# Mutating a nanobody against T cell receptor beta variable 27

The target is mammalian T cell receptor beta variable 27: MGPQLLGYVVLCLLGAGPLEAQVTQNPRYLITVTGKKLTVTCSQNMNHEYMSWYRQDPGLGLRQIYYSMNVEVTDKGDVPEGYKVSRKEKRNFPLILESPSPNQTSLYFCASSL

The starting nanobody, numbered sequentially like the target: QVQLVESGGGLVQAGGSLRLSCGASGTIFSIFEVGWYRQASGKQRELVASIFSSGFTLYADSVKGRFTISRDNAKNTVYLQMNSLKPEDTAVYYCKAPVSDEKKSASYWGQGTQVTVSS

All structures and binding effects described here came from computational prediction rather than laboratory measurement.

## F56->S/S100->F

The binder's F56, in CDR2, lay against target L14, G15 and A16, while S100, in CDR3, grazed target M69. Following F56->S/S100->F, the complex was predicted to be less stable. No reliable binding arrangement emerged. Removing a ring from the target's nonpolar loop or adding bulk near M69 could each have been responsible. The starting design remained the parent sequence.

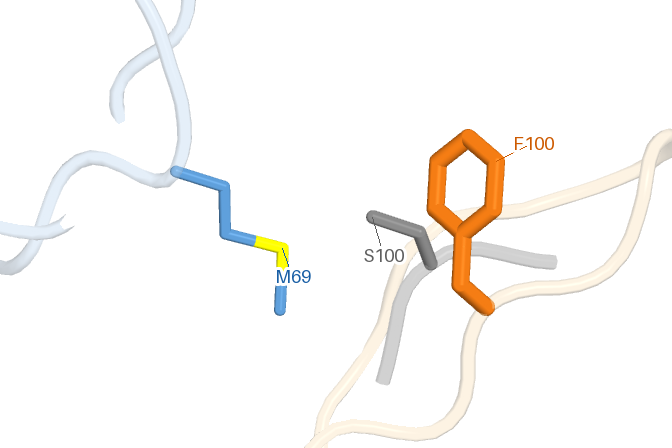
S100->F near target M69, overlaid on the earlier design's pose, with the old side chain gray, the new one orange and target residues blue. These views use one predicted model apiece and draw its polar contacts as dashes; the description keeps to bonds found in a majority of the models.

## S107->D

S107, in the binder's CDR3, hydrogen-bonded to target Y67. With S107->D engineered in, the target was expected to find the nanobody a looser partner. Its placement became uncertain. Aspartate can accept hydrogen bonds, but its charge is costly to shield from water and may have suited this spot poorly. The mutation was dropped.

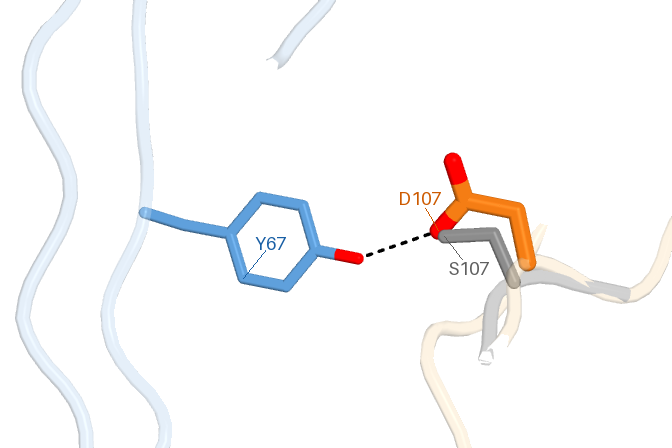
S107->D beside target Y67.

## S30->R/S107->A

The binder's S30, in CDR1, had no consistent target contact, and S107 held its hydrogen bond to Y67. Relative to the parent sequence, S30->R/S107->A was predicted to benefit binding. R30 formed a salt bridge with target E49, A107 only brushed Y67, and binder F56 lost contact with L14. Arginine's long reach to an acidic partner is a plausible explanation, although neither mutation was assessed alone. Both were carried forward.

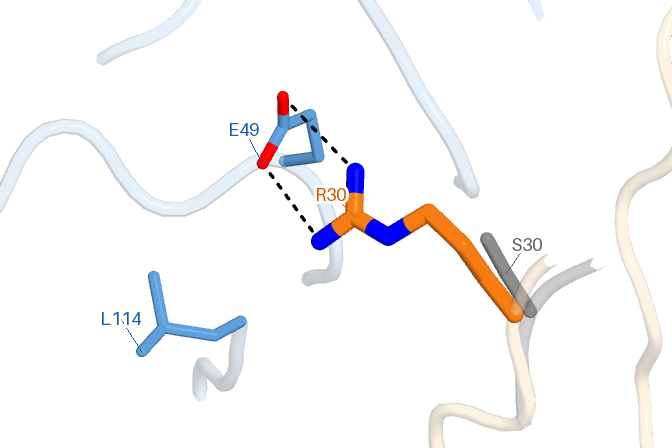
S30->R with target E49 and L114.

## R30->F/A107->K

Binder R30 paired with target E49, and A107 sat at the edge of Y67. The binder with R30->F/A107->K was predicted to underperform the parent sequence by a wide margin, and it could not be placed reliably. Phenylalanine cannot form a salt bridge, and lysine added length and charge near Y67, so either might have hurt. Neither was kept.

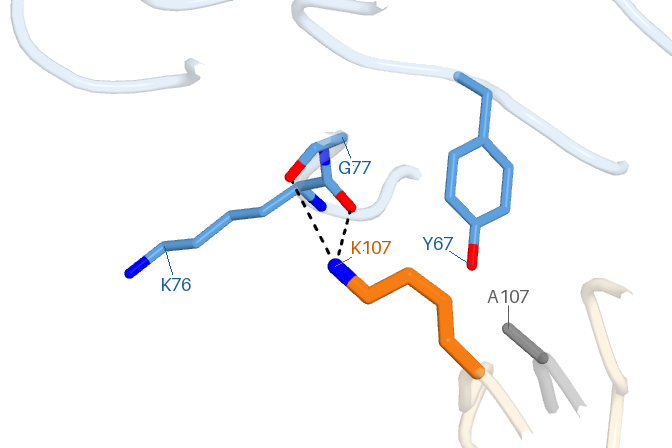
A107->K near target Y67, K76 and G77.

## F32->K/P98->T

The binder's F32, in CDR1, rested against target Y50, M69 and L114, and P98, in CDR3, against Y50, Y67 and M69. The F32->K/P98->T form was modelled as gripping the target less tightly, with no dependable pose. Both mutations put polar groups against a largely aromatic and nonpolar patch, which probably offered little in return for the water they would shed. The parent sequence stood.

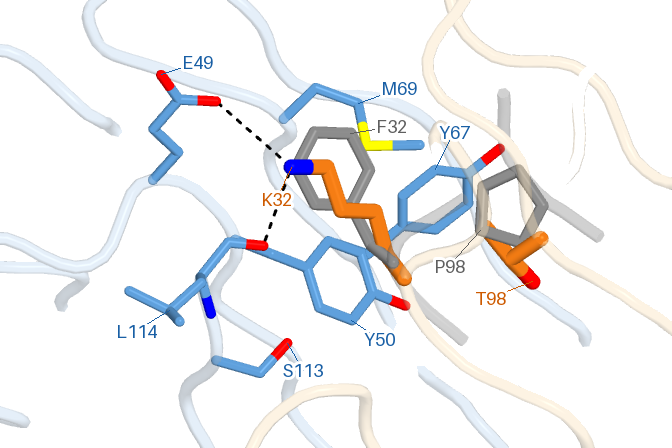
F32->K/P98->T among target E49, Y50, Y67, M69, S113 and L114.

## F32->M/K96->N

Binder F32 covered target Y50, M69 and L114, while K96, in CDR3, lightly touched Q64 and D78. Assessed with F32->M/K96->N, the binder fell far below the parent sequence in predicted binding, and its orientation was unresolved. Methionine is hydrophobic but lacks a flat, rigid ring, and asparagine gave up a positive charge near acidic D78. Either loss may have mattered, and both mutations were discarded.

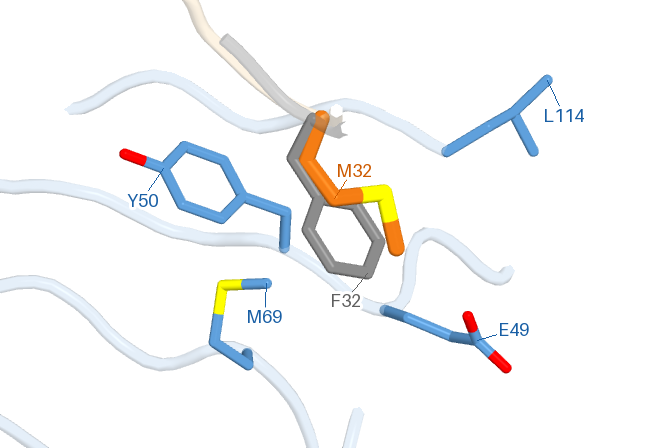
F32->M with target E49, Y50, M69 and L114.

## S54->T

S54, in the binder's CDR2, made only glancing contact with target S113 in the parent sequence. Following S54->T, the complex was computed to be more stable. T54 now sat firmly against S113. Threonine keeps serine's hydroxyl and adds a methyl group, which likely filled a little space without sacrificing polarity. This design became the parent sequence.

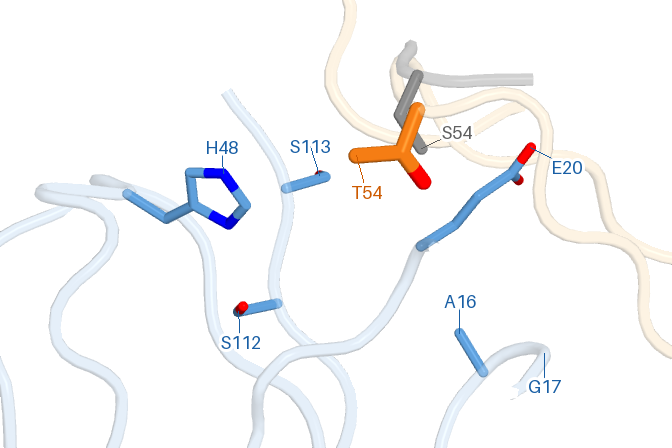
S54->T amid target A16, G17, E20, H48, S112 and S113.

## T54->V/L58->W

Binder T54 leaned on target S113, and L58, also in CDR2, met target Y54, L62 and F109. Given T54->V/L58->W, the target was expected to find the nanobody a much looser partner. No trustworthy arrangement was found. Valine keeps threonine's shape without its hydroxyl, while tryptophan may have been too large for leucine's space. Their effects could not be separated, and neither was retained.

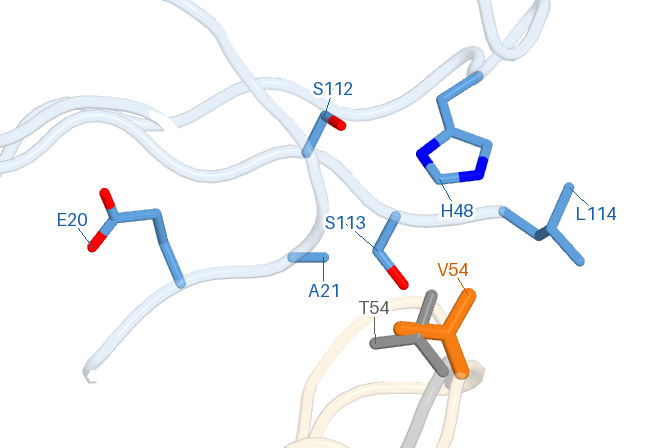
T54->V near target E20, A21, H48, S112, S113 and L114.

## E33->L/S53->F

The binder's E33, in CDR1, lay against target Y50 and hydrogen-bonded to both Y50 and Y54. S53, in CDR2, hydrogen-bonded to the backbone of target L114. E33->L/S53->F was predicted to be strongly detrimental to binding, and the pose became uncertain. Neither new side chain can form those bonds, so polar groups on the target may have been left without partners. The pair was set aside.

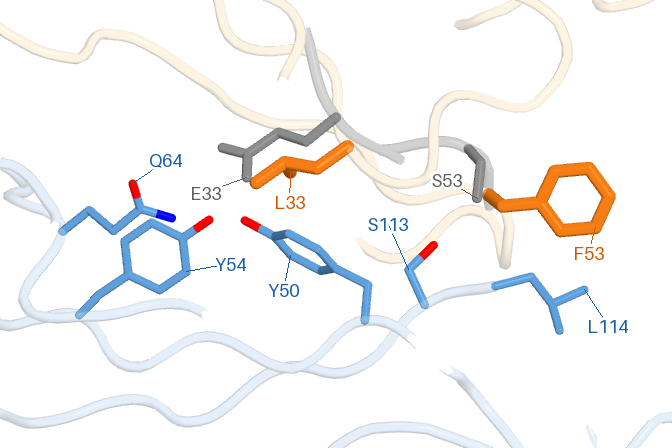
E33->L/S53->F with target Y50, Y54, Q64, S113 and L114.

## E33->F

Here only binder E33, the hydrogen-bond partner of target Y50 and Y54, was changed. The binder with E33->F was predicted to underperform the parent sequence severely, and had no well-defined placement. A ring might seem a natural neighbor for tyrosines, but their hydroxyls apparently favored a carboxylate, and the added bulk may not have fitted. E33 stayed.

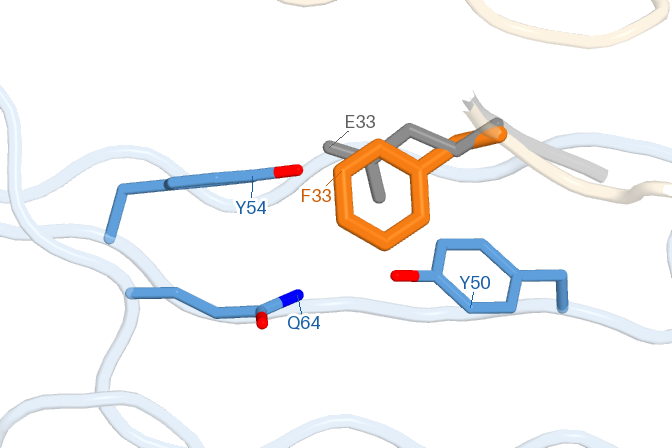
E33->F facing target Y50, Y54 and Q64.

## Y59->W

Y59, in the binder's CDR2, skimmed target Q56 and L62. The Y59->W form was expected to grip the target about as tightly as the parent sequence. W59 made no lasting target contact, suggesting that this side chain was peripheral and a larger ring had little to reach. The mutation was not adopted.

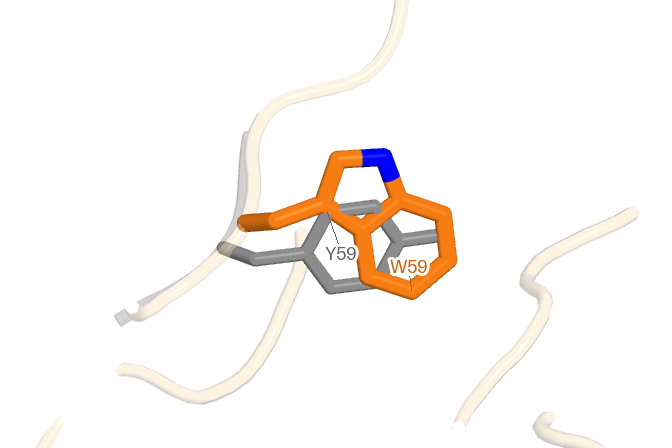
Y59->W, with no target residue close enough to be drawn.

## F56->H/S105->I

Binder F56 now lay along target A16 and G17, and S105, in CDR3, touched M69. Assessed with F56->H/S105->I, the binder performed far worse than the parent sequence in the prediction, without settling into a credible pose. Histidine may have been too polar for the target's nonpolar loop, or branched isoleucine may have crowded M69. The parent sequence was unchanged.

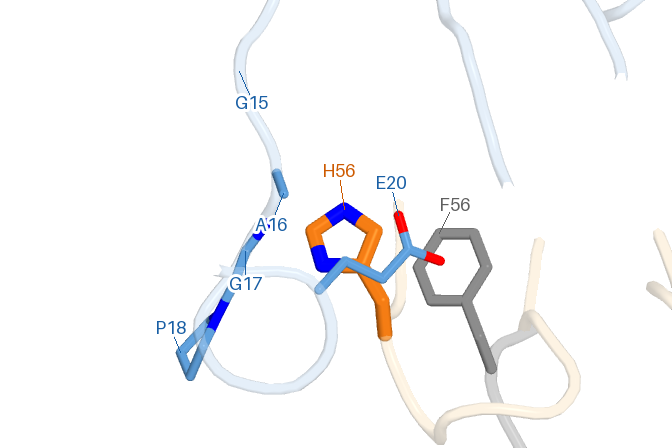
F56->H beside target G15, A16, G17, P18 and E20.

## T54->N

The binder's T54 was seated against target S113. Following T54->N, the complex was predicted to be less stable. N54 lost that contact and merely grazed target L19. Polarity alone was apparently insufficient, and threonine's compact, branched shape probably fitted here better than a longer amide. T54 was retained.

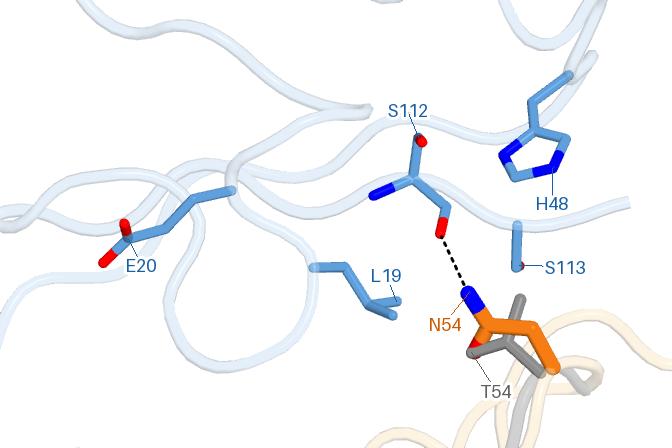
T54->N near target L19, E20, H48, S112 and S113.

## F32->H

Binder F32 contacted target Y50, M69 and L114, and its backbone hydrogen-bonded to S113. With F32->H engineered in, the target was expected to find the nanobody an essentially unchanged partner. H32 kept the Y50 and M69 contacts and the backbone bond, and traded nonpolar contact with L114 for a hydrogen bond to that residue's backbone. Another flat ring could apparently do the same job. The parent sequence kept F32.

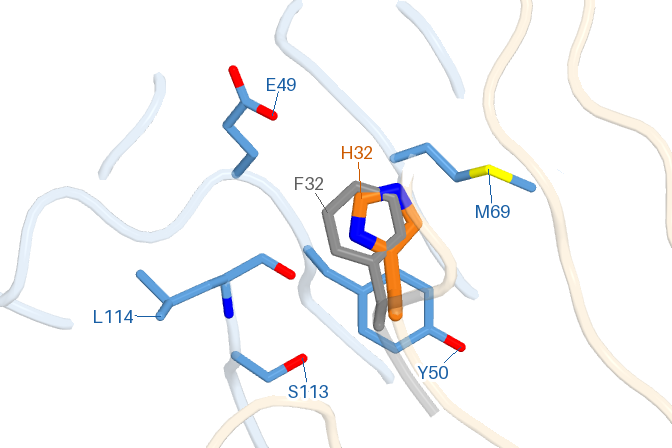
F32->H with target E49, Y50, M69, S113 and L114.

## E33->M/F52->Q

Binder E33 hydrogen-bonded to target Y50 and Y54, while F52, in CDR2, nestled among those tyrosines, A111 and S113. E33->M/F52->Q was computed to be highly detrimental to binding, leaving no convincing pose. The pair removed both the carboxylate and the ring that engaged the tyrosines, and either loss might have been enough. Neither mutation went forward.

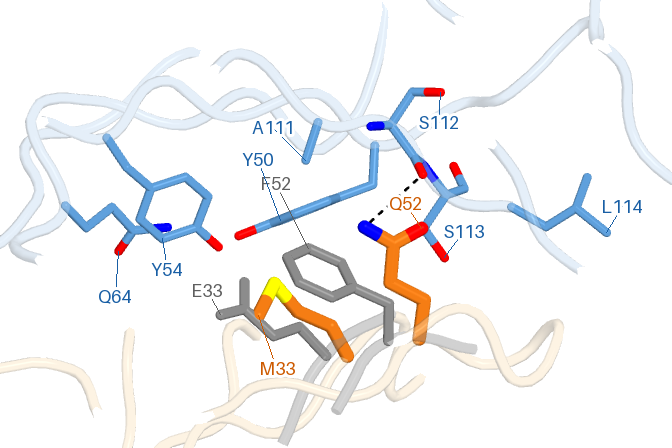
E33->M/F52->Q among target Y50, Y54, Q64, A111, S112, S113 and L114.

## P98->F

The binder's P98 lay against target Y50, Y67 and M69. The binder with P98->F was predicted to outbind the parent sequence by a wide margin. F98 touched the same residues, probably covering the tyrosines and methionine more fully than proline's small ring could. Elsewhere, binder F56 regained target L14, and framework residue D61 hydrogen-bonded to target Q56 through its backbone instead of its side chain. This design became the parent sequence.

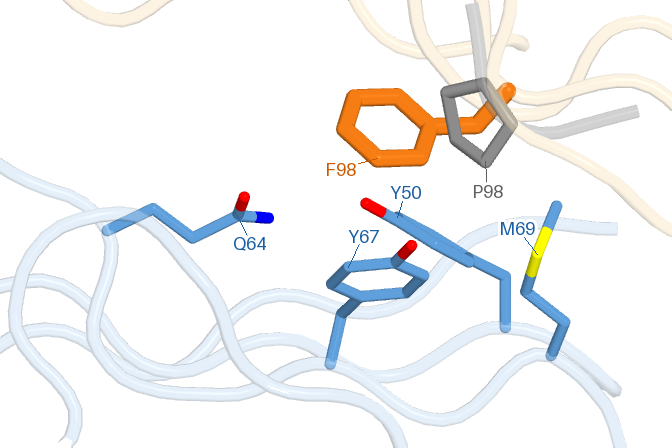
P98->F with target Y50, Q64, Y67 and M69.

## F32->D

In this parent sequence, binder F32 touched target E49, Y50, M69 and L114, with its backbone bonded to S113. The F32->D form was predicted to grip the target far less tightly. D32 kept only Y50 and the backbone bond. Binder R30 gained a hydrogen bond to L114's backbone, and the bonds from binder Y59 and D61 to target Q56 shifted, without compensating. Losing the ring and placing a negative charge near E49 probably both hurt. F32 stayed.

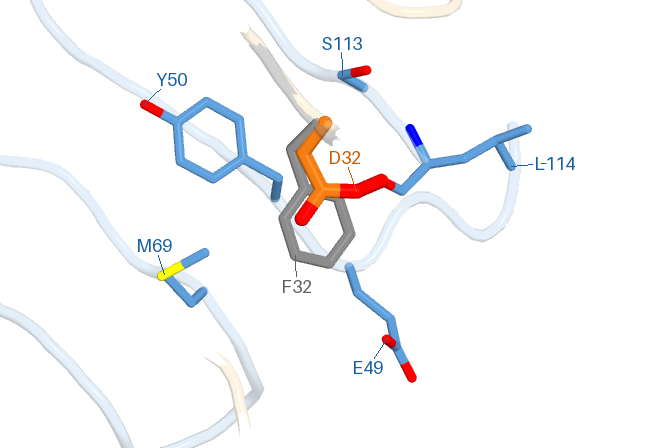
F32->D among target E49, Y50, M69, S113 and L114.

## A107->Q

Binder A107 made faint contact with target Y67 and M69. Assessed with A107->Q, the binder was predicted to underperform the parent sequence. Q107 only brushed Y67, while binder L58 gained contact with target F109 and framework Y37 no longer lay snugly against D78. These shifts do not clearly explain the result, though together with the aspartate design it suggests that small side chains suit position 107. Alanine was kept.

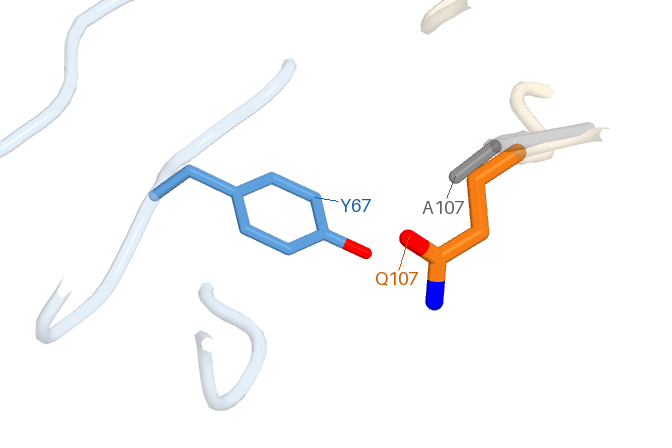
A107->Q next to target Y67.

## F52->Y/F56->V

Binder F52 sat among target Y50, Y54, A111 and S113, and F56 lay along L13, L14 and G15. Following F52->Y/F56->V, the complex was modelled as much less stable. Y52 lost target Y54 but kept its other neighbors, and V56 touched E20 instead of L13 to G15. Binder Y37 loosened from D78, while D61 regained a side-chain hydrogen bond to Q56. The added hydroxyl may have displaced the ring at 52, or valine may have been too short at 56. Both were rejected.

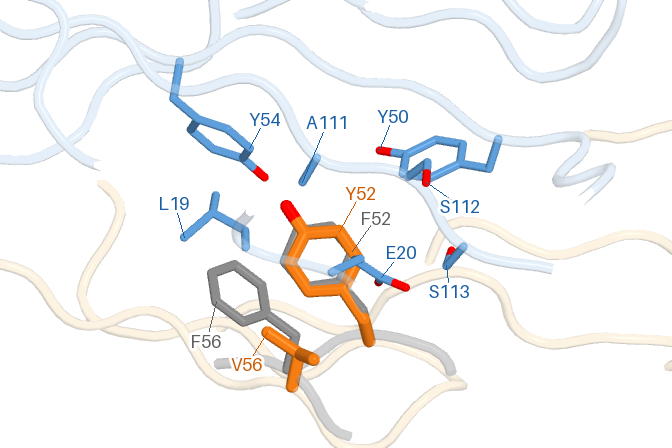
F52->Y/F56->V with target L19, E20, Y50, Y54, A111, S112 and S113.

## The design with S30->R/S54->T/P98->F/S107->A

The best design overall carried these four mutations. It was predicted to bind far better than the starting nanobody, and its interface was modelled with confidence.

Its sequence: QVQLVESGGGLVQAGGSLRLSCGASGTIFRIFEVGWYRQASGKQRELVASIFSTGFTLYADSVKGRFTISRDNAKNTVYLQMNSLKPEDTAVYYCKAFVSDEKKSAAYWGQGTQVTVSS

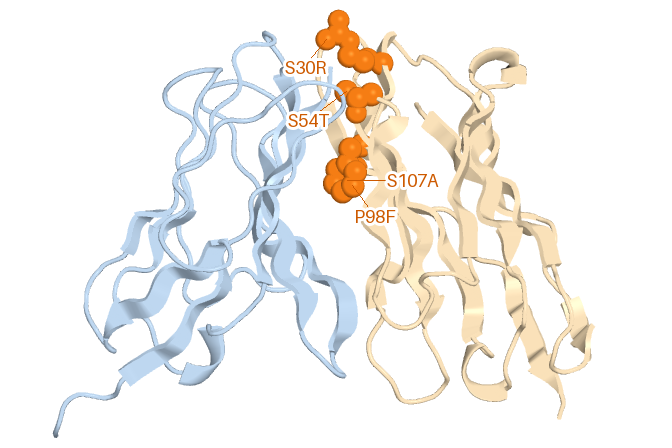
The whole final complex, with the target pale blue, the binder pale orange and side chains that differ from the start as orange spheres.

## What this target wants from a binder

The predictions favor rings around target Y50. Binder F98 covered Y50, Y67 and M69, and gave the largest predicted gain. F32 met Y50, M69 and L114, with histidine a comparable substitute, while F52 bridged Y50, Y54, A111 and S113. F56 lay on the loop at L13 to G15, and L47 and L58 added nonpolar contact with Y54. The evidence for F52, F56 and L58 is less direct, since they were only changed in pairs.

Among polar contacts, the predictions favor glutamate at binder position 33 for target Y50 and Y54, and threonine at 54 against S113. They also support arginine at 30 opposite E49, although it arrived together with A107. Binder S53, Y37 and D61 supplied further hydrogen bonds, to the L114 backbone, D78 and Q56 respectively.

The predictions argue against a hydrophobic replacement for E33, an acid at 32, asparagine at 54, and charged or longer side chains at 107. A larger ring at peripheral position 59 offered no predicted benefit.